Tuning a helical minibinder against FliT

The only tryptophan of the flagellar protein FliT sat near the middle of a long, largely helical binding site, among aliphatic side chains and lysines. An 83-residue minibinder was modelled along this site and mutated a few residues at a time. Every structure and every effect on binding described here came from computation, not from experiment.

Target sequence: MNLVLLMEHSQKYAAQKMEQLLSTMEDAIHESNWYEVKSADKQLLAFYNELQNMPCFSSMKAEQNNLKARYVDLIDLVSQKQAAIKVQMQRHQEDKEGLIAYKKVQQGQSL

Starting binder sequence: NEDEDEDEDEALLNLAWLIIWFYMARKIKAKEAEDEDEEEVKEAEEEAIELIEEFLELIVLRLRLRGRLRRLLRAFERSFEAQ

This is the structural model for those sequences.
Amino acid sequence: MNLVLLMEHSQKYAAQKMEQLLSTMEDAIHESNWYEVKSADKQLLAFYNELQNMPCFSSMKAEQNNLKARYVDLIDLVSQKQAAIKVQMQRHQEDKEGLIAYKKVQQGQSL
Amino acid sequence: NEDEDEDEDEALLNLAWLIIWFYMARKIKAKEAEDEDEEEVKEAEEEAIELIEEFLELIVLRLRLRGRLRRLLRAFERSFEAQ
């Protein structure tokens, strides 16, 4: 068995598994499934710790840079979801104020 | 660790915003109690609680993911330097 071919196969497998976990996290964020985001994050760390001990790890700089970039993007997606909730919270408060004012006008109360 | 401090400061600012929002919501609730039936007020409170809980969860989740990113970066740097 050619060692170079074995290392290339292992590198492809590791990259594919990392992409699968990253895609799982991304989809879970879009679905607001925060439990699954945490679960995939834990699985990704566990796999990454195993990968550090594999011979192919030293040749995976591009894949590691991609992982960094993808985590930055995932964090940004979560921030977007948080911002959307903030808008919902502000709208919820404004709707209550408008409804109170409308009801008072409808009842003949001027405030 | 300065990166951790910045993440914690951001989380504290989001918590401060949430506390202010909660205070403002209570002021509206106090006004509403004079004119609203019990069921409508209860439904509005339940919606507000759900939003608060999700907002808090996302504050914690962002901290967790940023901590994960720092851990991955340090492991990468150590591996590269060992080569």
């Amino acid at each position: 068995m050619n060692l170079v071919l074995l290392m290339e196969h292992s590198q492809k497998y590791a990259a594919q598994k990392m992409e699968q976990l990253l895609s799982t996290m991304e989809d879970a964020i879009h679905e607001s499934n925060w439990y699954e985001v945490k679960s995939a994050d834990k699985q990704l760390l566990a796999f990454y710790n195993e990968l550090q001990n594999m011979p192919c790890f030293s040749s995976m700089k591009a894949e590691q840079n991609n992982l960094k970039a993808r985590y930055v993007d995932l964090i940004d997606l979560v921030s977007q979801k948080q911002a959307a909730i903030k808008v919902q919270m502000q709208r919820h408060q404004e709707d209550k104020e408008g409804l109170i004012a409308y009801k008072k006008v409808q009842q003949g109360q001027s405030l | 660790n300065e990166d951790e401090d910045e993440d914690e400061d951001e989380a504290l600012l989001n918590l401060a915003w949430l506390i202010i929002w909660f205070y403002m919501a209570r002021k509206i609730k106090a006004k509403e109690a004079e004119d609203e039936d019990e069921e409508e007020v209860k439904e509005a409170e339940e919606e507000a609680i759900e939003l608060i809980e999700e907002f808090l969860e996302l504050i914690v989740l962002r901290l967790r993911l940023r901590g994960r990113l720092r851990r991955l970066l340090r492991a990468f740097e150590r591996s590269f330097e060992a080569q």

The binder's first helix lay against the target from Lys86 to Ile100, while its long second helix ran past target Trp34 and on toward Tyr48 and Lys61. This design served as the first running best. All mutations below are in the binder.

The first variant was Asn14Leu + Glu57Ser. Predicted verdict: a large loss. On the second helix, Glu57 had rested against target Trp34 and formed a salt bridge with target Lys38; serine kept only the tryptophan contact. On the first helix, Leu14 found no steady partner, and nearby Trp17 lost its hold on target Lys86, Met89 and Gln90. Either the missing charge pair or the loosened first helix could have been responsible.

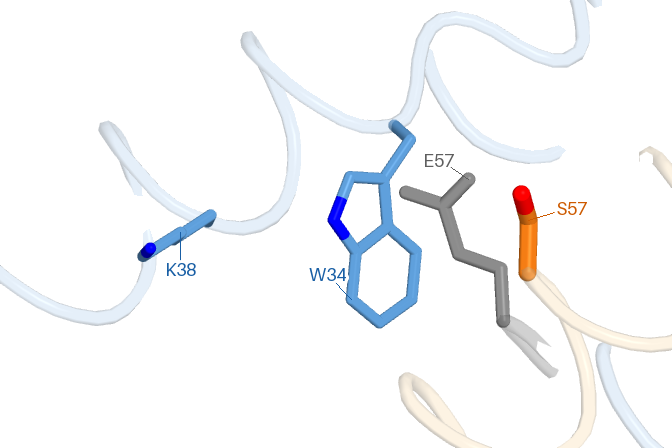
Glu57Ser, with the old side chain in gray, the new one in orange, and target Trp34 and Lys38 in blue. Throughout, dashed lines are the polar contacts of just the one model drawn; the text counts only contacts that most of the models share.

The predicted outcome of Leu61Tyr + Arg62Asn + Phe76Leu was a loss of binding. Leu61 had fitted among target Trp34, Val37 and Val78, whereas tyrosine reached only Val37. Asn62 preserved the hydrogen bonds to target Ser79 and Gln82, and Leu76 kept target Gln64 but left Lys61. Binder Glu54 and Glu57 also lost their polar links to target Trp34 and Lys38, suggesting that the bulky tyrosine disturbed its surroundings.

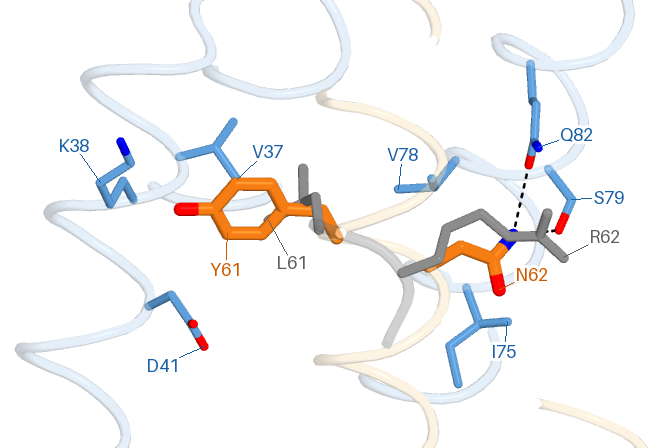
Arg62Asn and Leu61Tyr, with target residues including Val37, Val78, Ser79 and Gln82.

Consider Arg64Tyr + Leu65Tyr, which greatly worsened predicted binding. Arg64 had leaned on target Lys38, close to the like charge of Lys42, and Leu65 had lain against target Asp41 and Ile75. The variant could not be placed reliably, so its contacts were unknown. Adjacent aromatic rings may have been too much bulk for the middle of the second helix.

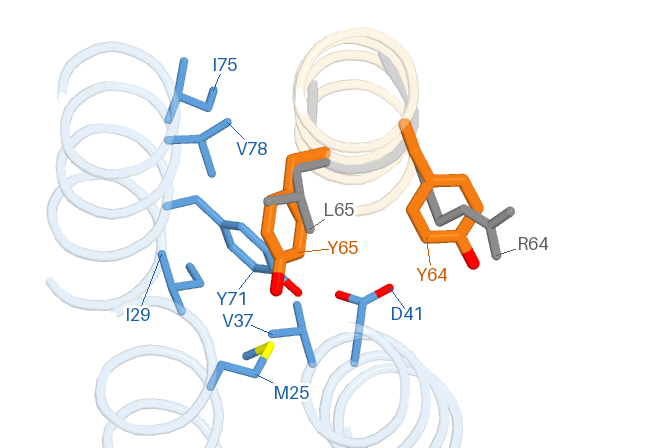
Leu65Tyr and Arg64Tyr, with target residues including Val37, Asp41, Tyr71 and Ile75.

With Leu61Ile + Leu72Ile, the binder was predicted to bind about equally well. Ile61 retained target Trp34, Val37 and Val78 and added Lys38, while Ile72 met target Tyr48, Leu67 and Tyr71 as leucine had. Both positions apparently accepted different branching when size and hydrophobicity were conserved. A tie did not displace the running best.

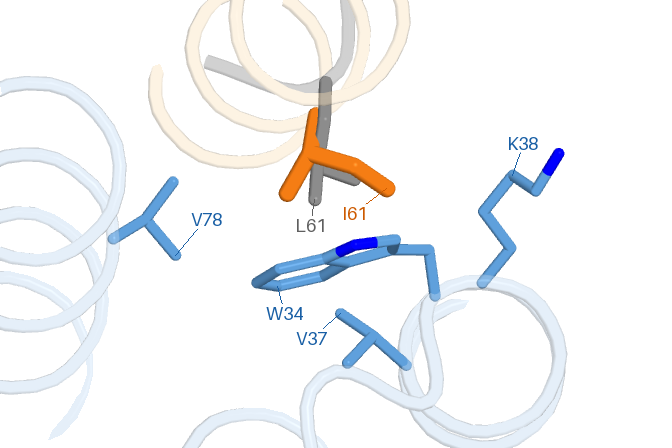
Leu61Ile beside target Trp34, Val37, Lys38 and Val78.

Engineering in Phe55Met + Leu72Ile gave the target an essentially unchanged partner, by prediction. Met55 covered target Gln82, Ile85 and Met89 as the ring had, and also reached Lys86, while Ile72 again kept leucine's contacts. Elsewhere, binder Asn14 gained a hydrogen bond to target Lys86, and binder Glu54 lost its bond to target Trp34. A flexible nonpolar chain seemed an adequate substitute for phenylalanine.

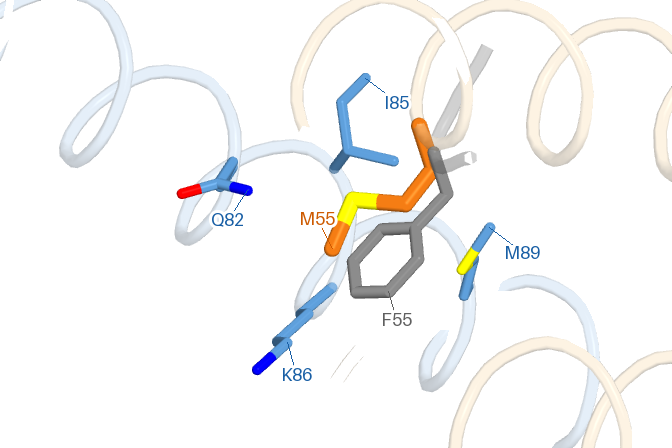
Phe55Met beside target Gln82, Ile85, Lys86 and Met89.

Next came Glu36Met + Ala44Val + Leu51Glu. Predicted verdict: neutral. In the binder's loop, Met36 gave up a salt bridge to target Lys103. On the second helix, Val44 made firmer contact with target Lys96, and Glu51 stayed against target Met89 while adding hydrogen bonds to Gln88 and His92. These gains may have offset the lost charge pair.

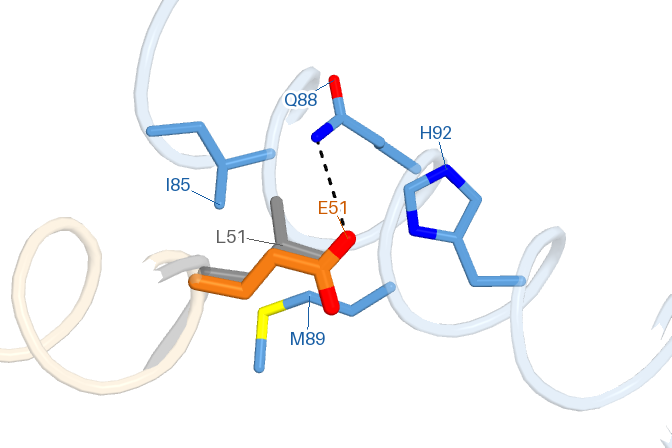
Leu51Glu with target Ile85, Gln88, Met89 and His92.

The computed outcome of Asp35Ala + Arg62Asn + Arg71Trp was no real change in binding. Binder position 35 had no lasting contact before or after. Asn62 kept arginine's hydrogen bonds to target Ser79 and Gln82, so those bonds did not appear to need a positive charge. Trp71 spread from target Leu45 onto Tyr48 and Asn49, but the broader contact brought no net benefit.

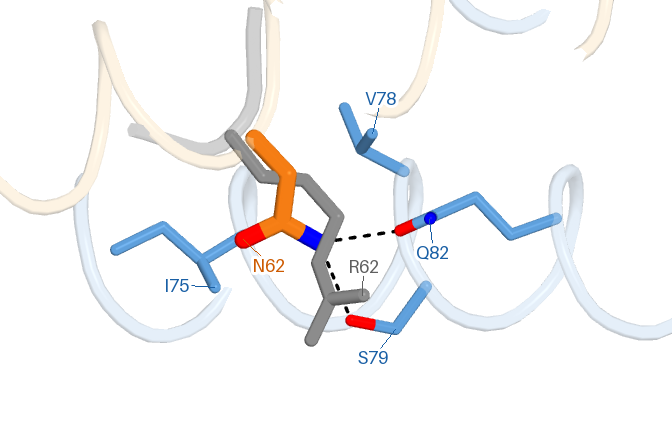
Arg62Asn with target Ile75, Val78, Ser79 and Gln82.

Consider Ala48Phe + Arg64Met + Leu72Glu, which left predicted binding about where it was. Phe48 settled on target Met89 and His92, while Met64 removed the like charge near target Lys42 but only grazed Lys38 and Asp41. Glu72 left target Tyr48, Leu67 and Tyr71 for Leu45. The binder shifted, its Trp17 losing contact and its Leu73 taking over those target tyrosines, which may have compensated for the missing leucine.

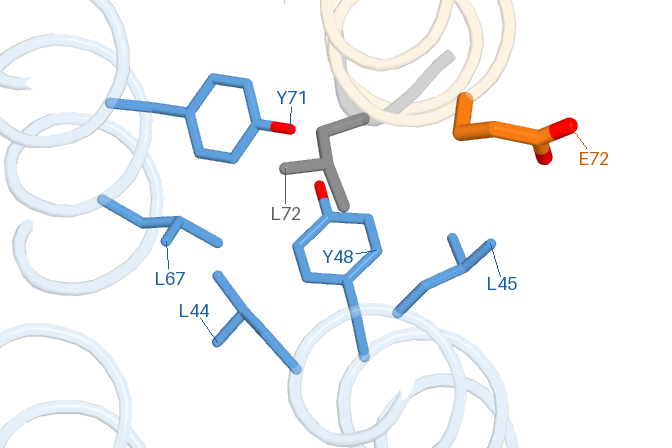
Leu72Glu with target Leu44, Leu45, Tyr48, Leu67 and Tyr71.

Once Ile28Gln + Glu32Gly + Leu58His was made, the binder was expected to bind far worse. Ile28 had lain along target Gln93, Lys96 and Glu97, Glu32 had paired with Lys96, and Leu58 had nestled among target Trp34, Val78, Lys81, Gln82 and Ile85. No dependable complex emerged. Polar replacements could have spoiled the packing of either helix, and glycine could have destabilized the first.

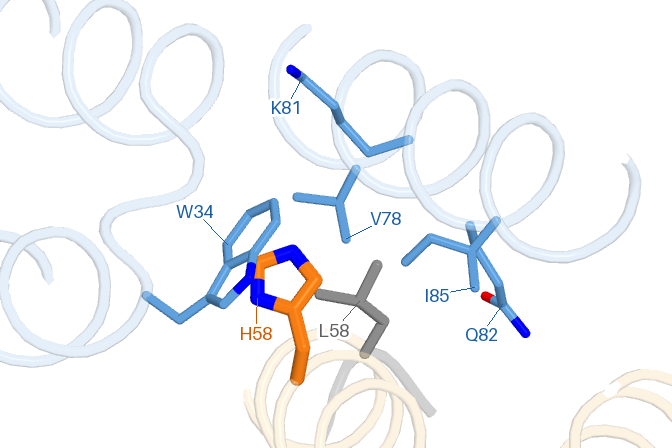
Leu58His, laid onto the earlier design's pose, with target Trp34, Val78, Lys81, Gln82 and Ile85.

Engineering in Leu51Phe + Glu54Arg + Leu58Gln made the binder a much looser predicted partner. Leu51 had touched target Gln88 and Met89, and Glu54 had hydrogen-bonded to target Trp34. The new arrangement was uncertain, but arginine cannot accept a hydrogen bond from tryptophan as glutamate can, and Gln58 would have brought a polar amide into a largely nonpolar hollow.

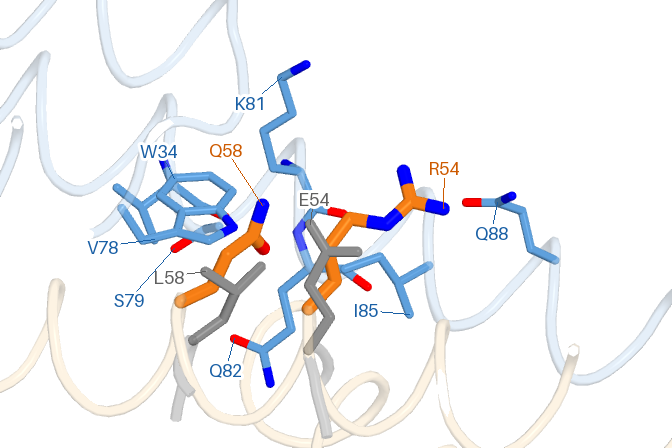
Leu58Gln and Glu54Arg, laid onto the earlier design's pose, with target residues including Trp34, Val78 and Ile85.

Leu58Ala + Phe76Val followed. Predicted verdict: a large loss. Both mutations shrank hydrophobic side chains, and the model found no convincing placement. Alanine probably left the space between target Trp34 and Ile85 unfilled, although weaker contact between binder position 76 and target Lys61 and Gln64 could also have contributed.

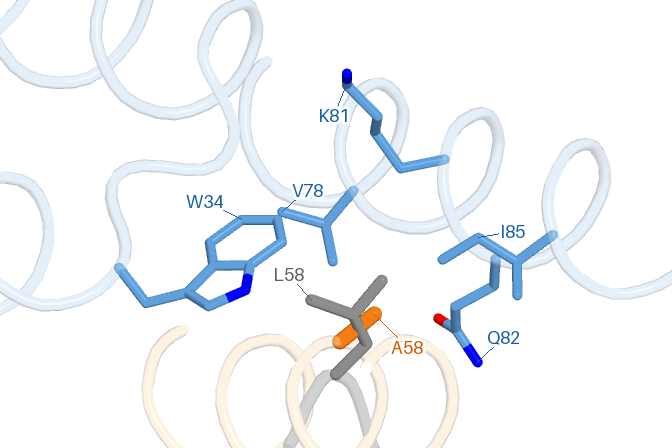
Leu58Ala with target Trp34, Val78, Lys81, Gln82 and Ile85.

The modelled outcome of Leu65His + Ala75Ser was a severe loss of binding. Leu65 had contacted target Asp41 and Ile75, and binder Ala75 had rested on target Tyr48. With no trustworthy structure for the variant, one plausible explanation was the cost of taking polar groups out of water at these formerly nonpolar positions.

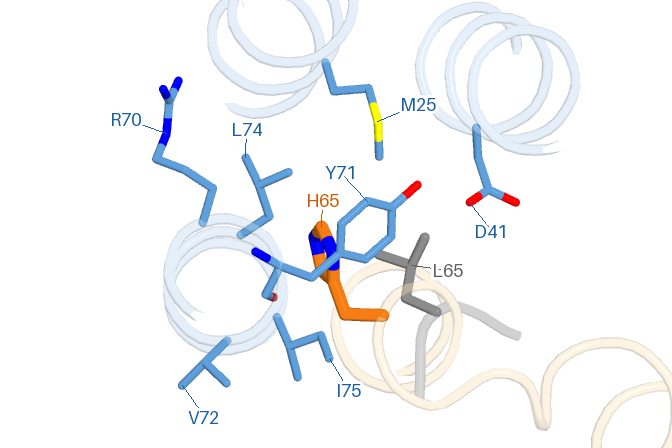
Leu65His, laid onto the earlier design's pose, with target residues including Asp41, Tyr71 and Ile75.

Consider Glu36Lys + Leu58Lys + Arg71Gln, which sharply weakened predicted binding. Lys36 reversed the charge that had paired with target Lys103, and Gln71 shortened a side chain that had lain on target Leu45. Lys58 would have carried a positive charge into the hollow beside target Trp34 and Lys81. Either new lysine could have been harmful, though the binding geometry remained unresolved.

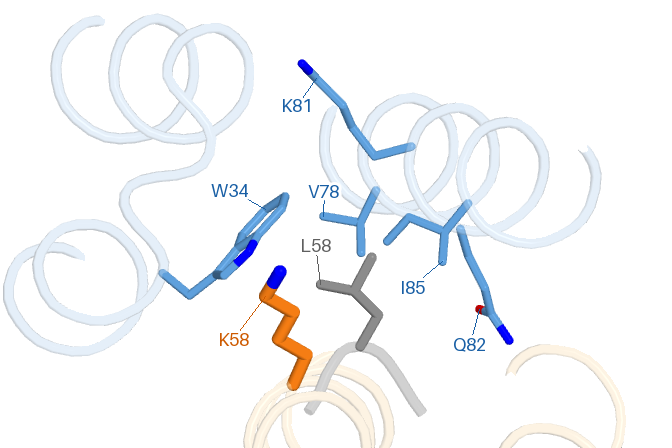
Leu58Lys, laid onto the earlier design's pose, with target Trp34, Val78, Lys81, Gln82 and Ile85.

With Leu61Tyr + Arg64Asn, the binder was predicted to bind far worse. Leu61 had fitted against target Trp34, Val37 and Val78, and Arg64 against target Lys38; their replacements could not be located with confidence. Both variants carrying Tyr61 had now lost ground while the one with Ile61 had tied, hinting at a preference for a compact aliphatic residue.

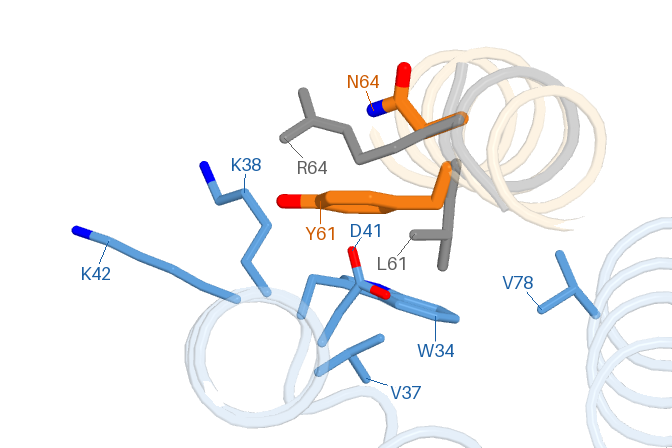
Leu61Tyr and Arg64Asn, with target residues including Trp34, Val37, Lys38 and Lys42.

Engineering in Leu18Tyr + Glu32Trp + Leu65His left the target with a far looser partner in the model. Leu18 had only brushed target Met89, while Glu32 had paired with target Lys96 and touched Ile100. No reliable contacts could be read for the variant. His65 had appeared in an earlier large loss and was a reasonable suspect, but the new aromatic residues could not be cleared.

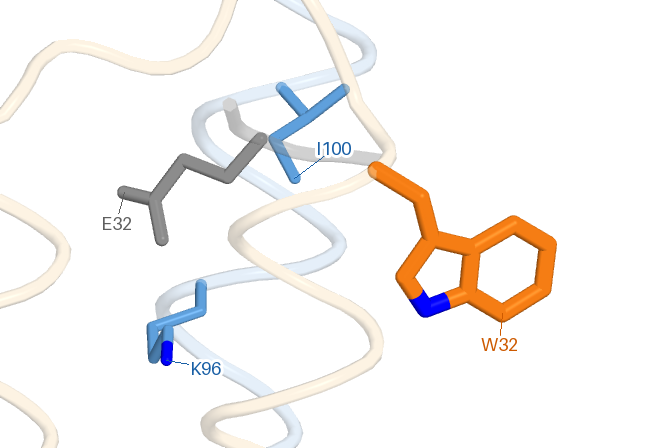
Glu32Trp, laid onto the earlier design's pose, with target Lys96 and Ile100.

Met24Lys + Leu58Ile + Phe76Leu came next. Predicted verdict: a gain. Met24 had hardly reached target Gln93, whereas Lys24 lay against it and formed a salt bridge with target Glu97. Ile58 held target Trp34, Gln82 and Ile85 but released Val78 and Lys81, and Leu76 kept only target Gln64. The new charge pair may have helped while isoleucine preserved enough nonpolar bulk, though no mutation was tested alone. All three were carried into the new running best.

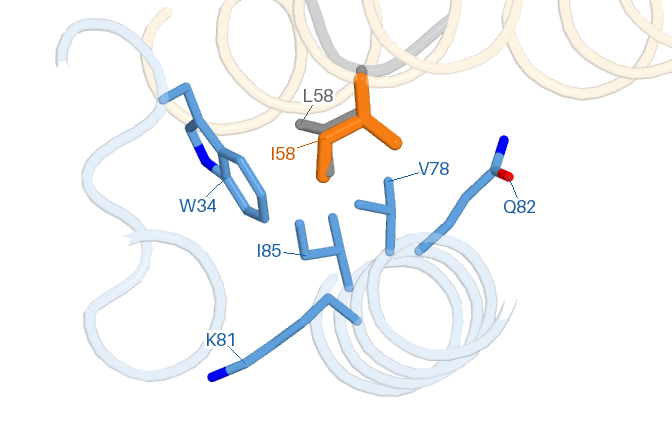
Leu58Ile with target Trp34, Val78, Lys81, Gln82 and Ile85.

The predicted outcome of Asp35Leu + Arg62Lys was a gain in binding over that design. At the end of the first helix, Asp35 had merely skimmed target Gln107, whereas leucine lay against target Ile100 and Lys104. Lys62 reproduced arginine's contact with target Val78 and its hydrogen bonds to Ser79 and Gln82. The added hydrophobic contact, which the shorter Ala35 had not made, seemed the likelier cause. Both mutations joined the running best.

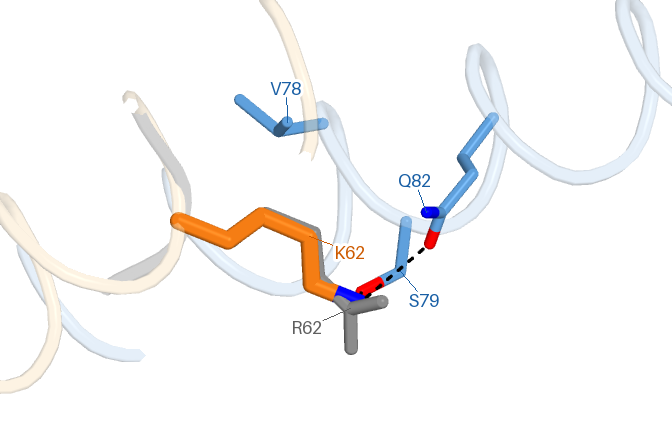
Arg62Lys with target Val78, Ser79 and Gln82.

Consider Glu32Leu + Leu51Met, which improved predicted binding further. Leu32 stayed on target Ile100 but surrendered the salt bridge to Lys96, and Met51 kept leucine's contacts with target Met89 and His92. The surrounding charges changed partners: binder Glu40 moved from target Lys103 to Lys96, binder Asp37 replaced Glu36 at target Lys103, and binder Lys31 paired with target Glu97. Nonpolar cover for Ile100, ringed by salt bridges, may explain the gain. This variant became the running best.

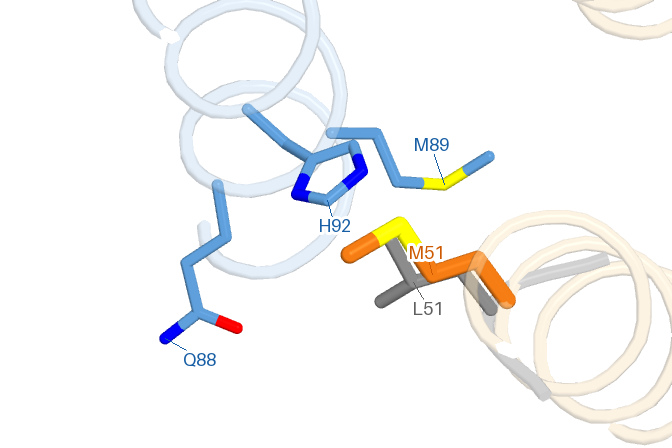
Leu51Met with target Gln88, Met89 and His92.

With Trp17Phe + Phe80Leu, the binder was expected to bind about as well as the running best. Phe17 retained target Lys86, Met89 and Gln90, and Leu80, near the binder's C-terminus, retained target Lys61. Smaller hydrophobic side chains apparently sufficed at both positions, but neither mutation was carried forward.

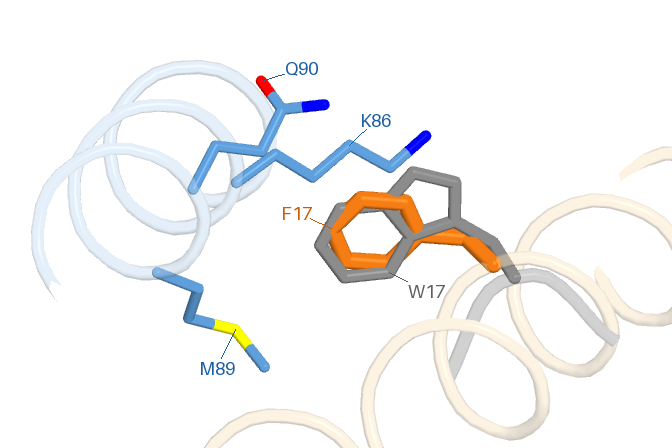
Trp17Phe with target Lys86, Met89 and Gln90.

The best design overall carried Met24Lys + Glu32Leu + Asp35Leu + Leu51Met + Leu58Ile + Arg62Lys + Phe76Leu. It was predicted to bind far better than the starting design, with a confidently modelled interface.

Final binder sequence: NEDEDEDEDEALLNLAWLIIWFYKARKIKAKLAELEDEEEVKEAEEEAIEMIEEFLEIIVLKLRLRGRLRRLLRALERSFEAQ

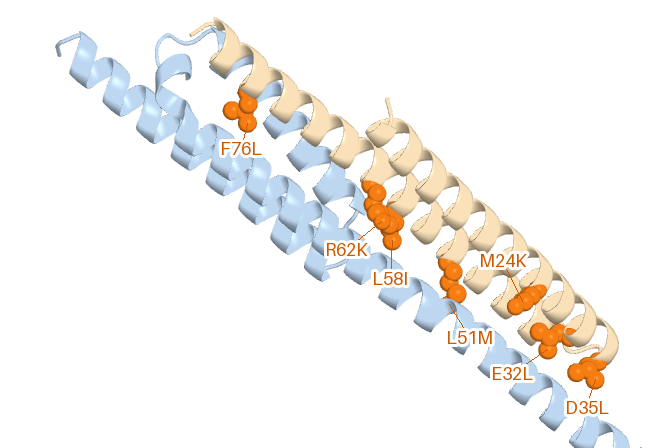
The whole final complex, with the target in pale blue, the binder in pale orange and side chains that differ from the start as orange spheres.

The predictions favored an aliphatic core on the binder's second helix: leucine or isoleucine at positions 58 and 61 beside target Trp34, and leucine at 65 against target Ile75. Around it, binder Glu54 and Glu57 engaged target Trp34 and Lys38, position 55 took phenylalanine or methionine, and position 62 supplied hydrogen bonds to target Ser79 and Gln82. Binder positions 51 and 72 were more forgiving, each accepting glutamate in a variant that tied.

On the first helix, the favored design kept aromatic residues at 17 and 21 against target Met89, Ile28 along target Gln93, and leucines at 32 and 35 over target Ile100. Complementary charges met target Lys96, Glu97 and Lys103, although the exact pairs varied: binder Lys31, rather than Lys24, held Glu97 in the final model.

The predictions argued against a small, polar or charged residue at binder position 58, tyrosine at 61, histidine or tyrosine at 65, and possibly removal of the acids at 54 and 57. Because every variant combined mutations, the preferences that recurred across variants carried the most weight.